# Substitutions in a minibinder for a YceI-like protein

The target is a lipid/polyisoprenoid-binding YceI-like domain-containing protein from Chryseobacterium.

Target sequence: MKKFFFLFLLFLIISIHGQEKVLLNKGKITIPIGQKIILQPEIRNNTIIGFTMIQDQKTSDSIDLMEMFKNLERDKITDNSIEMTFSEAHMMNNPIFVLITVQKTGKKMNFKAKMRLKGSSSYRSTSIMPVISNATSVEQWKDPIDSIILYDFELEPVKK

Starting binder: MSDKEKKRKVLEALAAVPKDDKEFLEEIKRMVAELAKKEGIDPKNVSIKVMTDEELIKEMAARGEGIKGHMMLIEKHEVFGVIFEVEQ

Structure prediction before any mutation:
Amino acid sequence: MKKFFFLFLLFLIISIHGQEKVLLNKGKITIPIGQKIILQPEIRNNTIIGFTMIQDQKTSDSIDLMEMFKNLERDKITDNSIEMTFSEAHMMNNPIFVLITVQKTGKKMNFKAKMRLKGSSSYRSTSIMPVISNATSVEQWKDPIDSIILYDFELEPVKK
Amino acid sequence: MSDKEKKRKVLEALAAVPKDDKEFLEEIKRMVAELAKKEGIDPKNVSIKVMTDEELIKEMAARGEGIKGHMMLIEKHEVFGVIFEVEQ
Repeated sequence: MKKFFFLFLLFLIISIHGQEKVLLNKGKITIPIGQKIILQPEIRNNTIIGFTMIQDQKTSDSIDLMEMFKNLERDKITDNSIEMTFSEAHMMNNPIFVLITVQKTGKKMNFKAKMRLKGSSSYRSTSIMPVISNATSVEQWKDPIDSIILYDFELEPVKK
Repeated sequence: MSDKEKKRKVLEALAAVPKDDKEFLEEIKRMVAELAKKEGIDPKNVSIKVMTDEELIKEMAARGEGIKGHMMLIEKHEVFGVIFEVEQ
């Protein structure tokens, strides 16, 4: 009888498709590891109160940071977009975990973050440096993390 | 354990800044001071080192567990500002 093989294969297919998704809840974003997103913010009084998802895709298994740095291109377009990549990466064969942000609001962006260590059920606070518009910002962790919550987004003017 | 679990945060800023770009170096110093204040880091535990791009990349690769890093790449100047938080 081959019926047990069919049930086993069905179970495998279901397991492969059962993965976490990016969550947007007002001004809060939850990103599982391995995701690249492009967002349009809803801004009120220099606060981001919500997001619209423009694009959501999986990253490669591990980003080569040295190759990425070599191929960076930037523009000065202010289209209000926020691009975020939360992924495994490596630098000189050393594993690392990154949040890469390119935001084009024309203003300095601040936000807070909580990250979940791989294998943990809880989130803990982590520091985030202010993000200059159109620059590539890289937050990095040596410890494996599998989810991040971003919240309390604020914008402030920058000098020309 | 509980009497030894208190650790000091250390903020080490490593910056690959063009030698003659004093304005950008001052911006890095301001951002470091702002971050230190937000995170309750004693100013005595804050340091800033200026280095080459190659030195900075090697430092980032060599850092161990429990290190949190921040990096920024600015198009007009190929300058990396990296801030490490280290618990002691």

All structures and binding outcomes here come from computation, not measurement.

## Step 1: K68L/E75N

Q: Binder K68 salt-bridges target E139 and touches target S127 and W141; binder E75 rests against target R74. Imagine K68L/E75N: how would affinity compare?

A: Predicted affinity is lower. No reliable pose emerges, but losing the salt bridge may contribute.

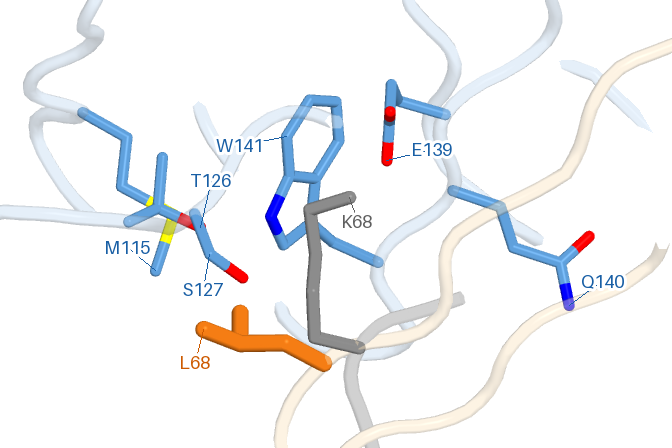
K68L near target S127, E139 and W141, with the old side chain gray, the new orange and target residues blue. Dashes in these pictures mark polar contacts in a single prediction; only those that persist from model to model count as bonds in the text.

## Step 2: E39K/H70F

Q: Binder E39 grazes target S127, while binder H70 hydrogen-bonds to target E139 and the M129 backbone. Does E39K/H70F improve affinity?

A: No, predicted affinity drops, and placement is uncertain. Phenylalanine's inability to make histidine's hydrogen bonds may matter.

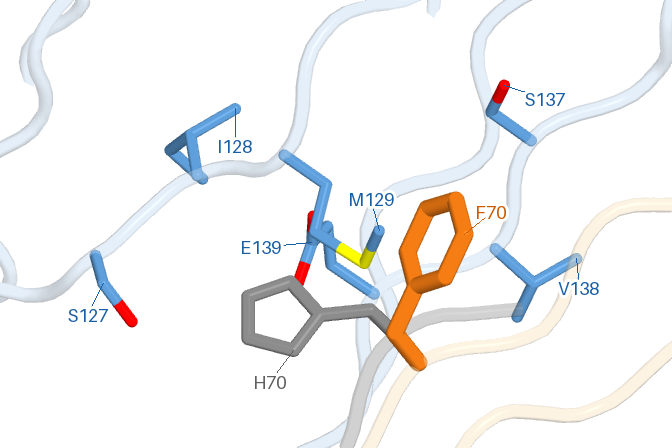
H70F near target S127, M129 and E139.

## Step 3: M60Y/K68M/H70Y

Q: Binder M60 touches target Q140; binder K68 and H70 engage target E139. Does M60Y/K68M/H70Y bind more tightly or loosely than the running best?

A: More loosely, by prediction, with no dependable pose. Disrupting both partners of target E139 is a plausible cause.

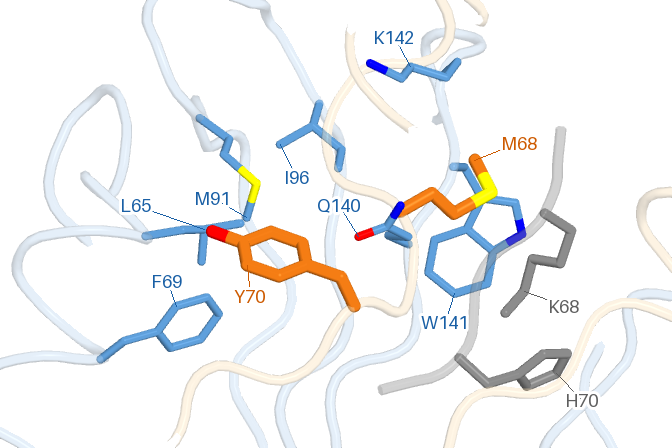
H70Y/K68M overlaid on the earlier pose, with target Q140, W141 and K142.

## Step 4: L35M/G69T/M71P

Q: Binder L35 brushes target S127; binder G69 and M71 pair backbones with target Q140 and V138. How would L35M/G69T/M71P compare?

A: Computed affinity is lower, and contacts are unresolved. Proline lacks an amide hydrogen and probably interrupts the strand pairing.

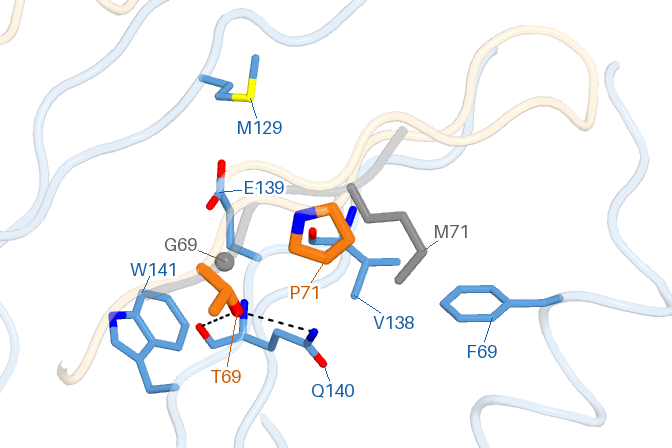
M71P/G69T near target F69, V138 and Q140.

## Step 5: K38R/E75L

Q: Binder K38 skims target N110, and binder E75 meets target R74. Does K38R/E75L improve affinity?

A: No, modelled affinity falls. The pose is uncertain, though leucine may suit this basic patch less than glutamate does.

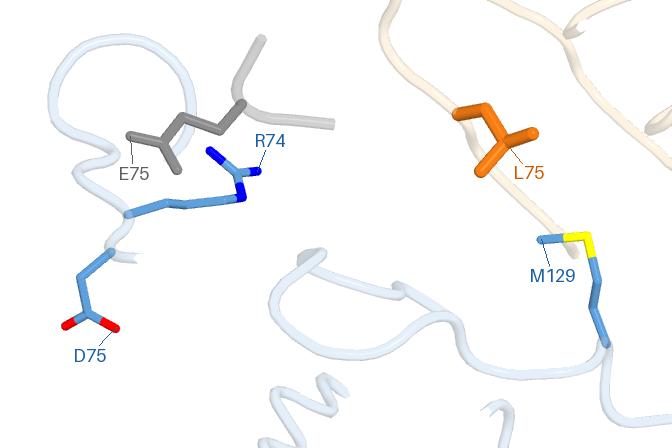
E75L overlaid on the earlier pose, with target R74 and D75.

## Step 6: A61Q/L73V/E75T

Q: Binder A61's backbone hydrogen-bonds to target N94 and K142, binder L73 nestles against target F69 and L72, and binder E75 meets target R74. Is A61Q/L73V/E75T tighter or looser?

A: Looser binding is predicted, without a trustworthy pose. Shorter valine might miss leucine's hydrophobic partners.

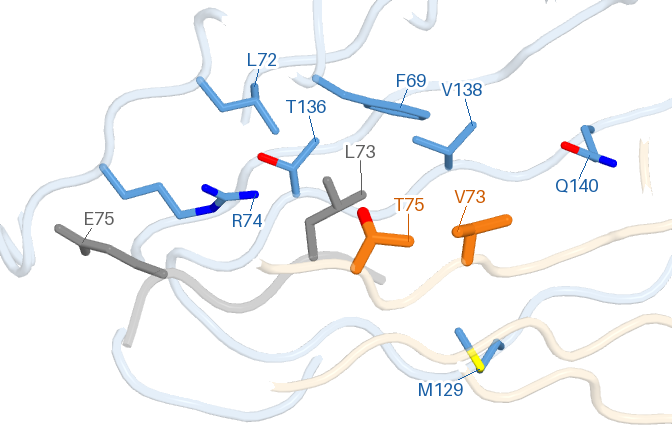
L73V/E75T overlaid on the earlier pose, with target F69, L72 and R74.

## Step 7: M71P/E75D

Q: Binder M71 lies against target F69 and V138, and binder E75 against target R74. Imagine M71P/E75D: how would affinity compare?

A: Expected affinity is lower, with placement unresolved. The negative charge survives, so suspicion again falls on proline, though aspartate's shorter reach could contribute.

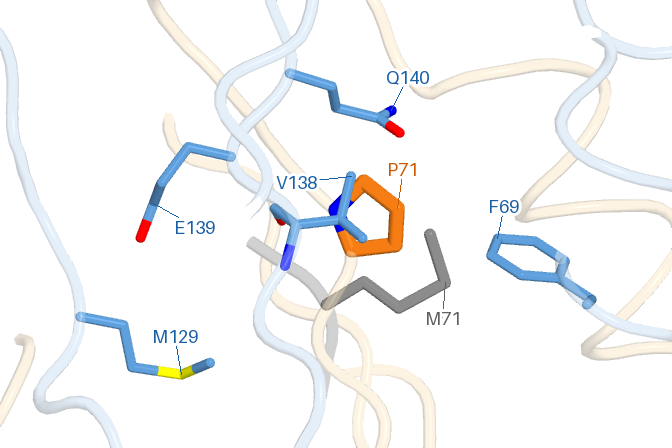
M71P overlaid on the earlier pose, with target F69 and V138.

## Step 8: E34D/G69A

Q: Binder E34, in the first helix, has no lasting target contact; binder G69 pairs backbones with target Q140. Does E34D/G69A improve affinity?

A: Yes, predicted affinity improves, and this becomes the running best. Binder A69 keeps the pairing and adds packing against target Q140, the likelier cause since binder D34 stays unengaged. Elsewhere, binder I74 gains a backbone hydrogen bond to target R74, while binder A61 loses its hydrogen bonds.

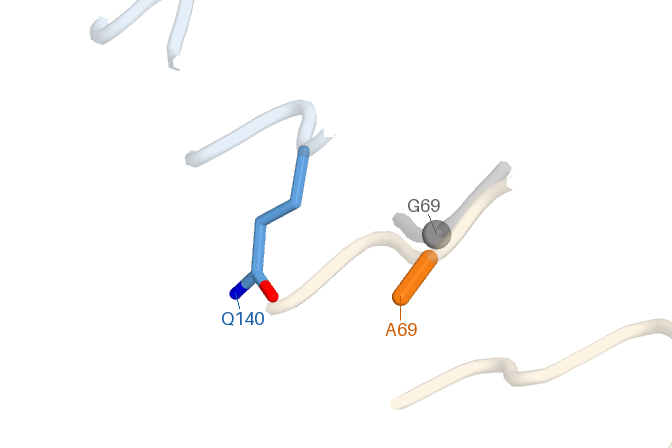
G69A beside target Q140.

## Step 9: A61P/L73E/E75Y

Q: Binder A61 now touches target M66, binder L73 touches target L72 and T136, and binder E75 salt-bridges target R74 and K76. Is A61P/L73E/E75Y tighter or looser?

A: Far looser, by prediction, with no reliable pose. Proline in a helix, charge in a hydrophobic site and lost salt bridges could all contribute.

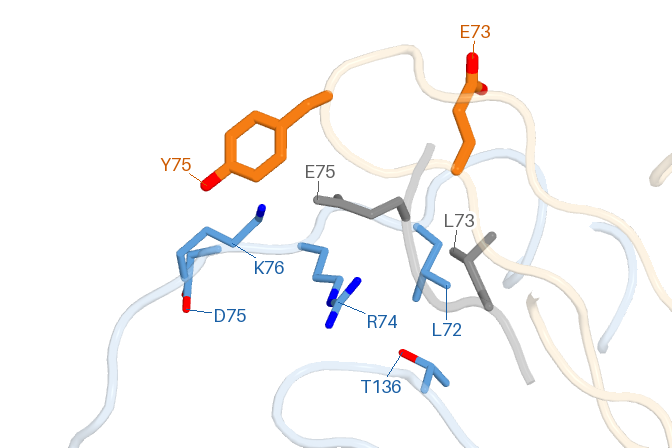
L73E/E75Y overlaid on the earlier pose, with target L72, R74 and K76.

## Step 10: E75R/F84R

Q: Binder E75 pairs with target R74 and K76; binder F84 grazes target S127. How would E75R/F84R compare with the running best?

A: Computed affinity is much lower. Contacts are uncertain, but arginine at 75 probably repels the target's basic loop.

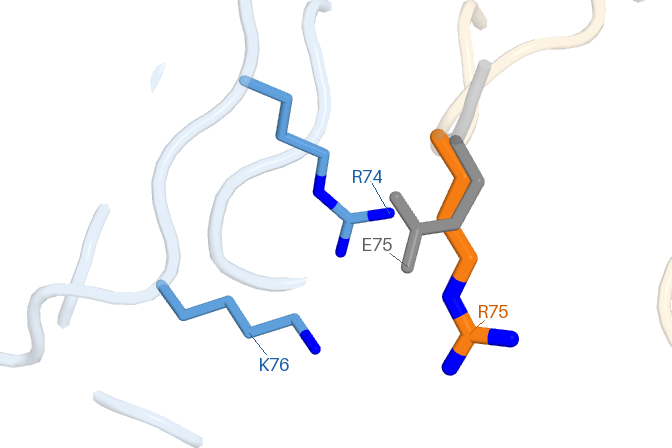
E75R near target R74 and K76.

## Step 11: L35R/I74A/F80Y

Q: Binder L35 and F80 lean on target M129, and binder I74's backbone bonds to target R74. Does L35R/I74A/F80Y improve affinity?

A: No, predicted affinity drops sharply, leaving no dependable pose. More polar neighbours may suit the target's hydrophobic M129 poorly.

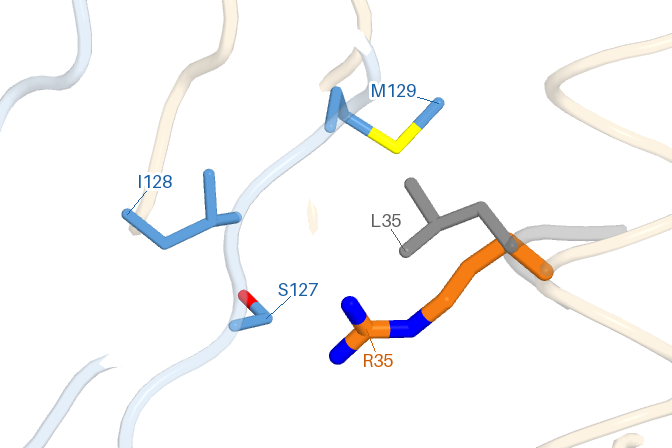
L35R near target S127, I128 and M129.

## Step 12: I67V/K68R/A69S

Q: Binder I67 brushes target Q140–K142, binder K68 engages target E139 and W141, and binder A69 touches target Q140. Is I67V/K68R/A69S tighter or looser?

A: Looser, as modelled. Binder R68 keeps the salt bridge and bonds to target S127's backbone; binder S69 trades packing for a hydrogen bond to target Q140. Binder V67 grazes only target K142, and binder I74 loses its backbone bond. These mixed changes do not clearly explain the drop.

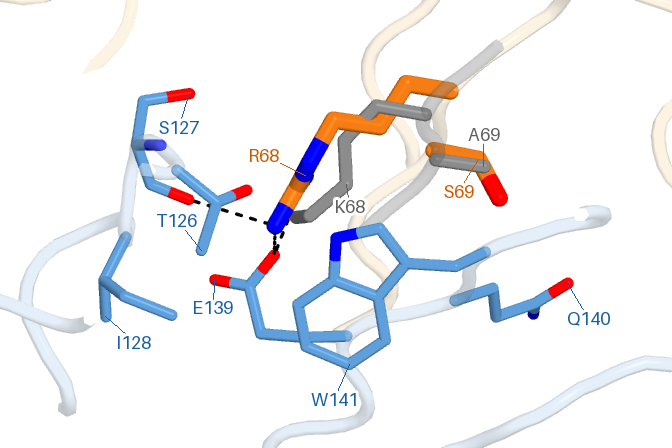
K68R/A69S near target S127, E139, Q140 and W141.

## Step 13: A61L/A69Q/M71E

Q: Binder A61 touches target M66, binder A69 target Q140, and binder M71 target F69 and V138. Imagine A61L/A69Q/M71E: how would affinity compare?

A: Predicted affinity is far lower, with placement unresolved. Glutamate against hydrophobic residues is probably costly, and glutamine may crowd the paired strands.

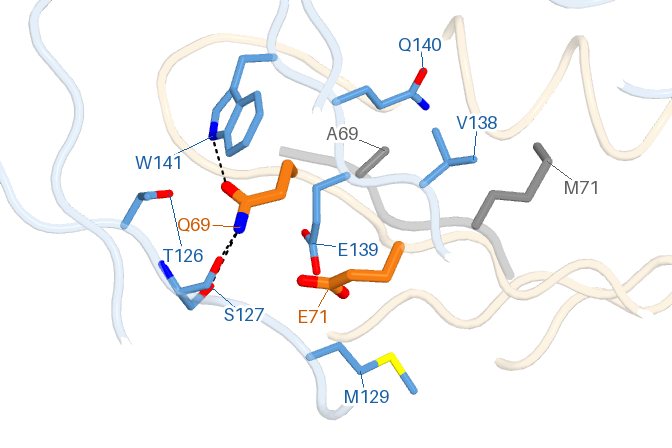
M71E/A69Q near target V138, E139 and Q140.

## Step 14: E65L/I67P/M71I

Q: In a binder loop, E65 has no steady partner and I67 skims target Q140–K142; binder M71 meets target F69 and V138. Does E65L/I67P/M71I improve affinity?

A: Yes, computed affinity improves greatly, and all three substitutions carry forward. Binder L65 settles against target M91 and Q140, binder P67 pairs backbones with target K142, and binder I71 keeps methionine's contacts. The backbones of binder G66 and A69 gain hydrogen bonds to target Q140. A stiffer, better-packed loop may explain the gain, though no substitution is tested alone.

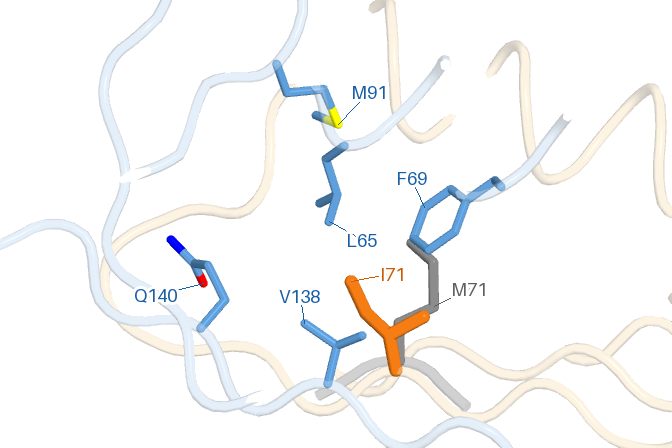
M71I near target F69, M91 and V138.

## Step 15: K19P/D34E/I74Y

Q: Binder K19 and D34 lack lasting target contacts; binder I74 now touches target A135. Is K19P/D34E/I74Y tighter or looser?

A: Tighter, by prediction, making it the running best. Restored binder E34 salt-bridges target K108, hydrogen-bonds to target N110 and touches target P130, despite like-charged target E156 nearby. Binder Y74 covers target I132 as binder M72 shifts to target M129; binder P19 stays unengaged. Longer reach at 34 and 74 plausibly helps.

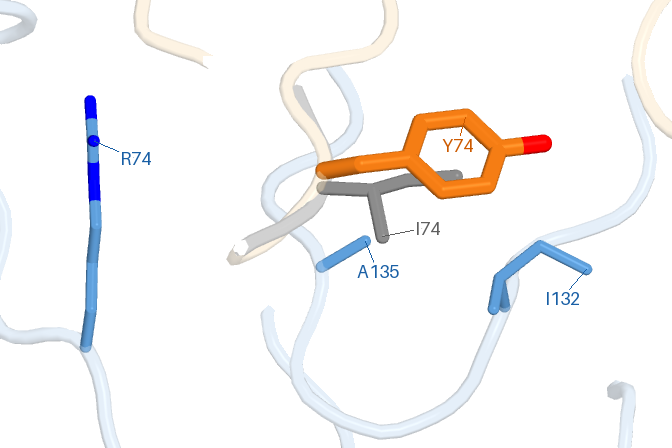
I74Y near target R74, I132 and A135.

## Step 16: K68L/E75R

Q: Binder K68 salt-bridges target E139 and touches target W141; binder E75 salt-bridges target K76. How would K68L/E75R compare?

A: Expected affinity is much lower. Binder L68 still touches target W141, while binder R75 only grazes target L72–R74. Losing both salt bridges is the likely cause.

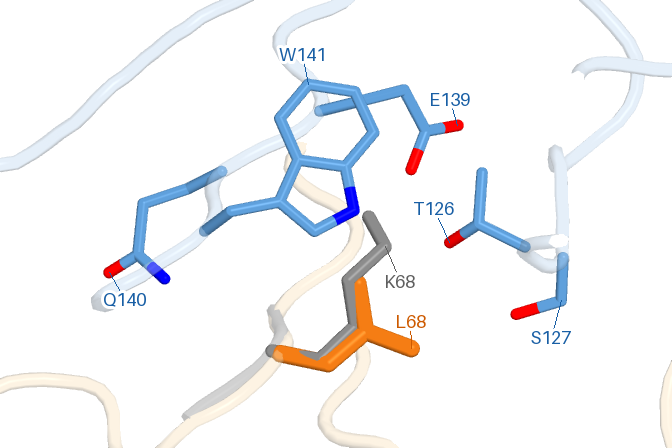
K68L near target E139 and W141.

## What this target wants

The overall best comes from step 15. It carries K19P/E65L/I67P/G69A/M71I/I74Y and is predicted to bind far more tightly than the start.

Final binder: MSDKEKKRKVLEALAAVPPDDKEFLEEIKRMVAELAKKEGIDPKNVSIKVMTDEELIKEMAARGLGPKAHIMLYEKHEVFGVIFEVEQ

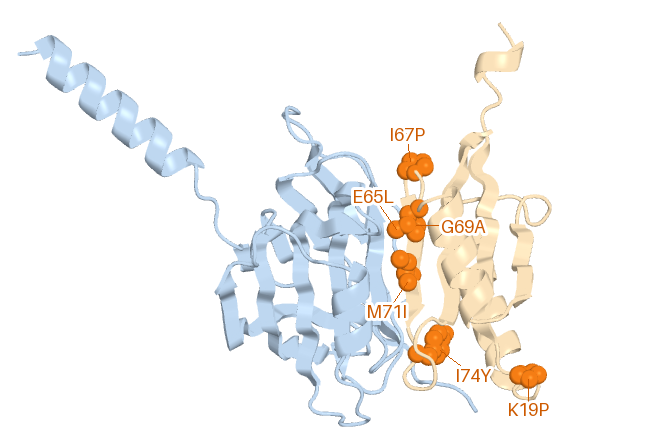
The final complex, with the target pale blue, the binder pale orange and side chains differing from the start as orange spheres.

The predictions favor a binder strand, residues 68–73, paired with the target strand spanning T136–W141. They favor small alanine at binder position 69 and hydrophobic side chains at 71 and 73, facing target F69, L72 and V138. Binder K68 and H70 supply charge and hydrogen bonding to target E139.

Around that strand, they favor binder L65 against target M91, binder P67 beside target K142, and aromatic binder Y74 against target I132. Glutamates at binder positions 34 and 75 complement target K108 and K76.

They disfavor proline within the strand, charge at its hydrophobic positions, and replacing binder K68, H70 or E75. Because every step combines substitutions, each single-position preference remains an inference.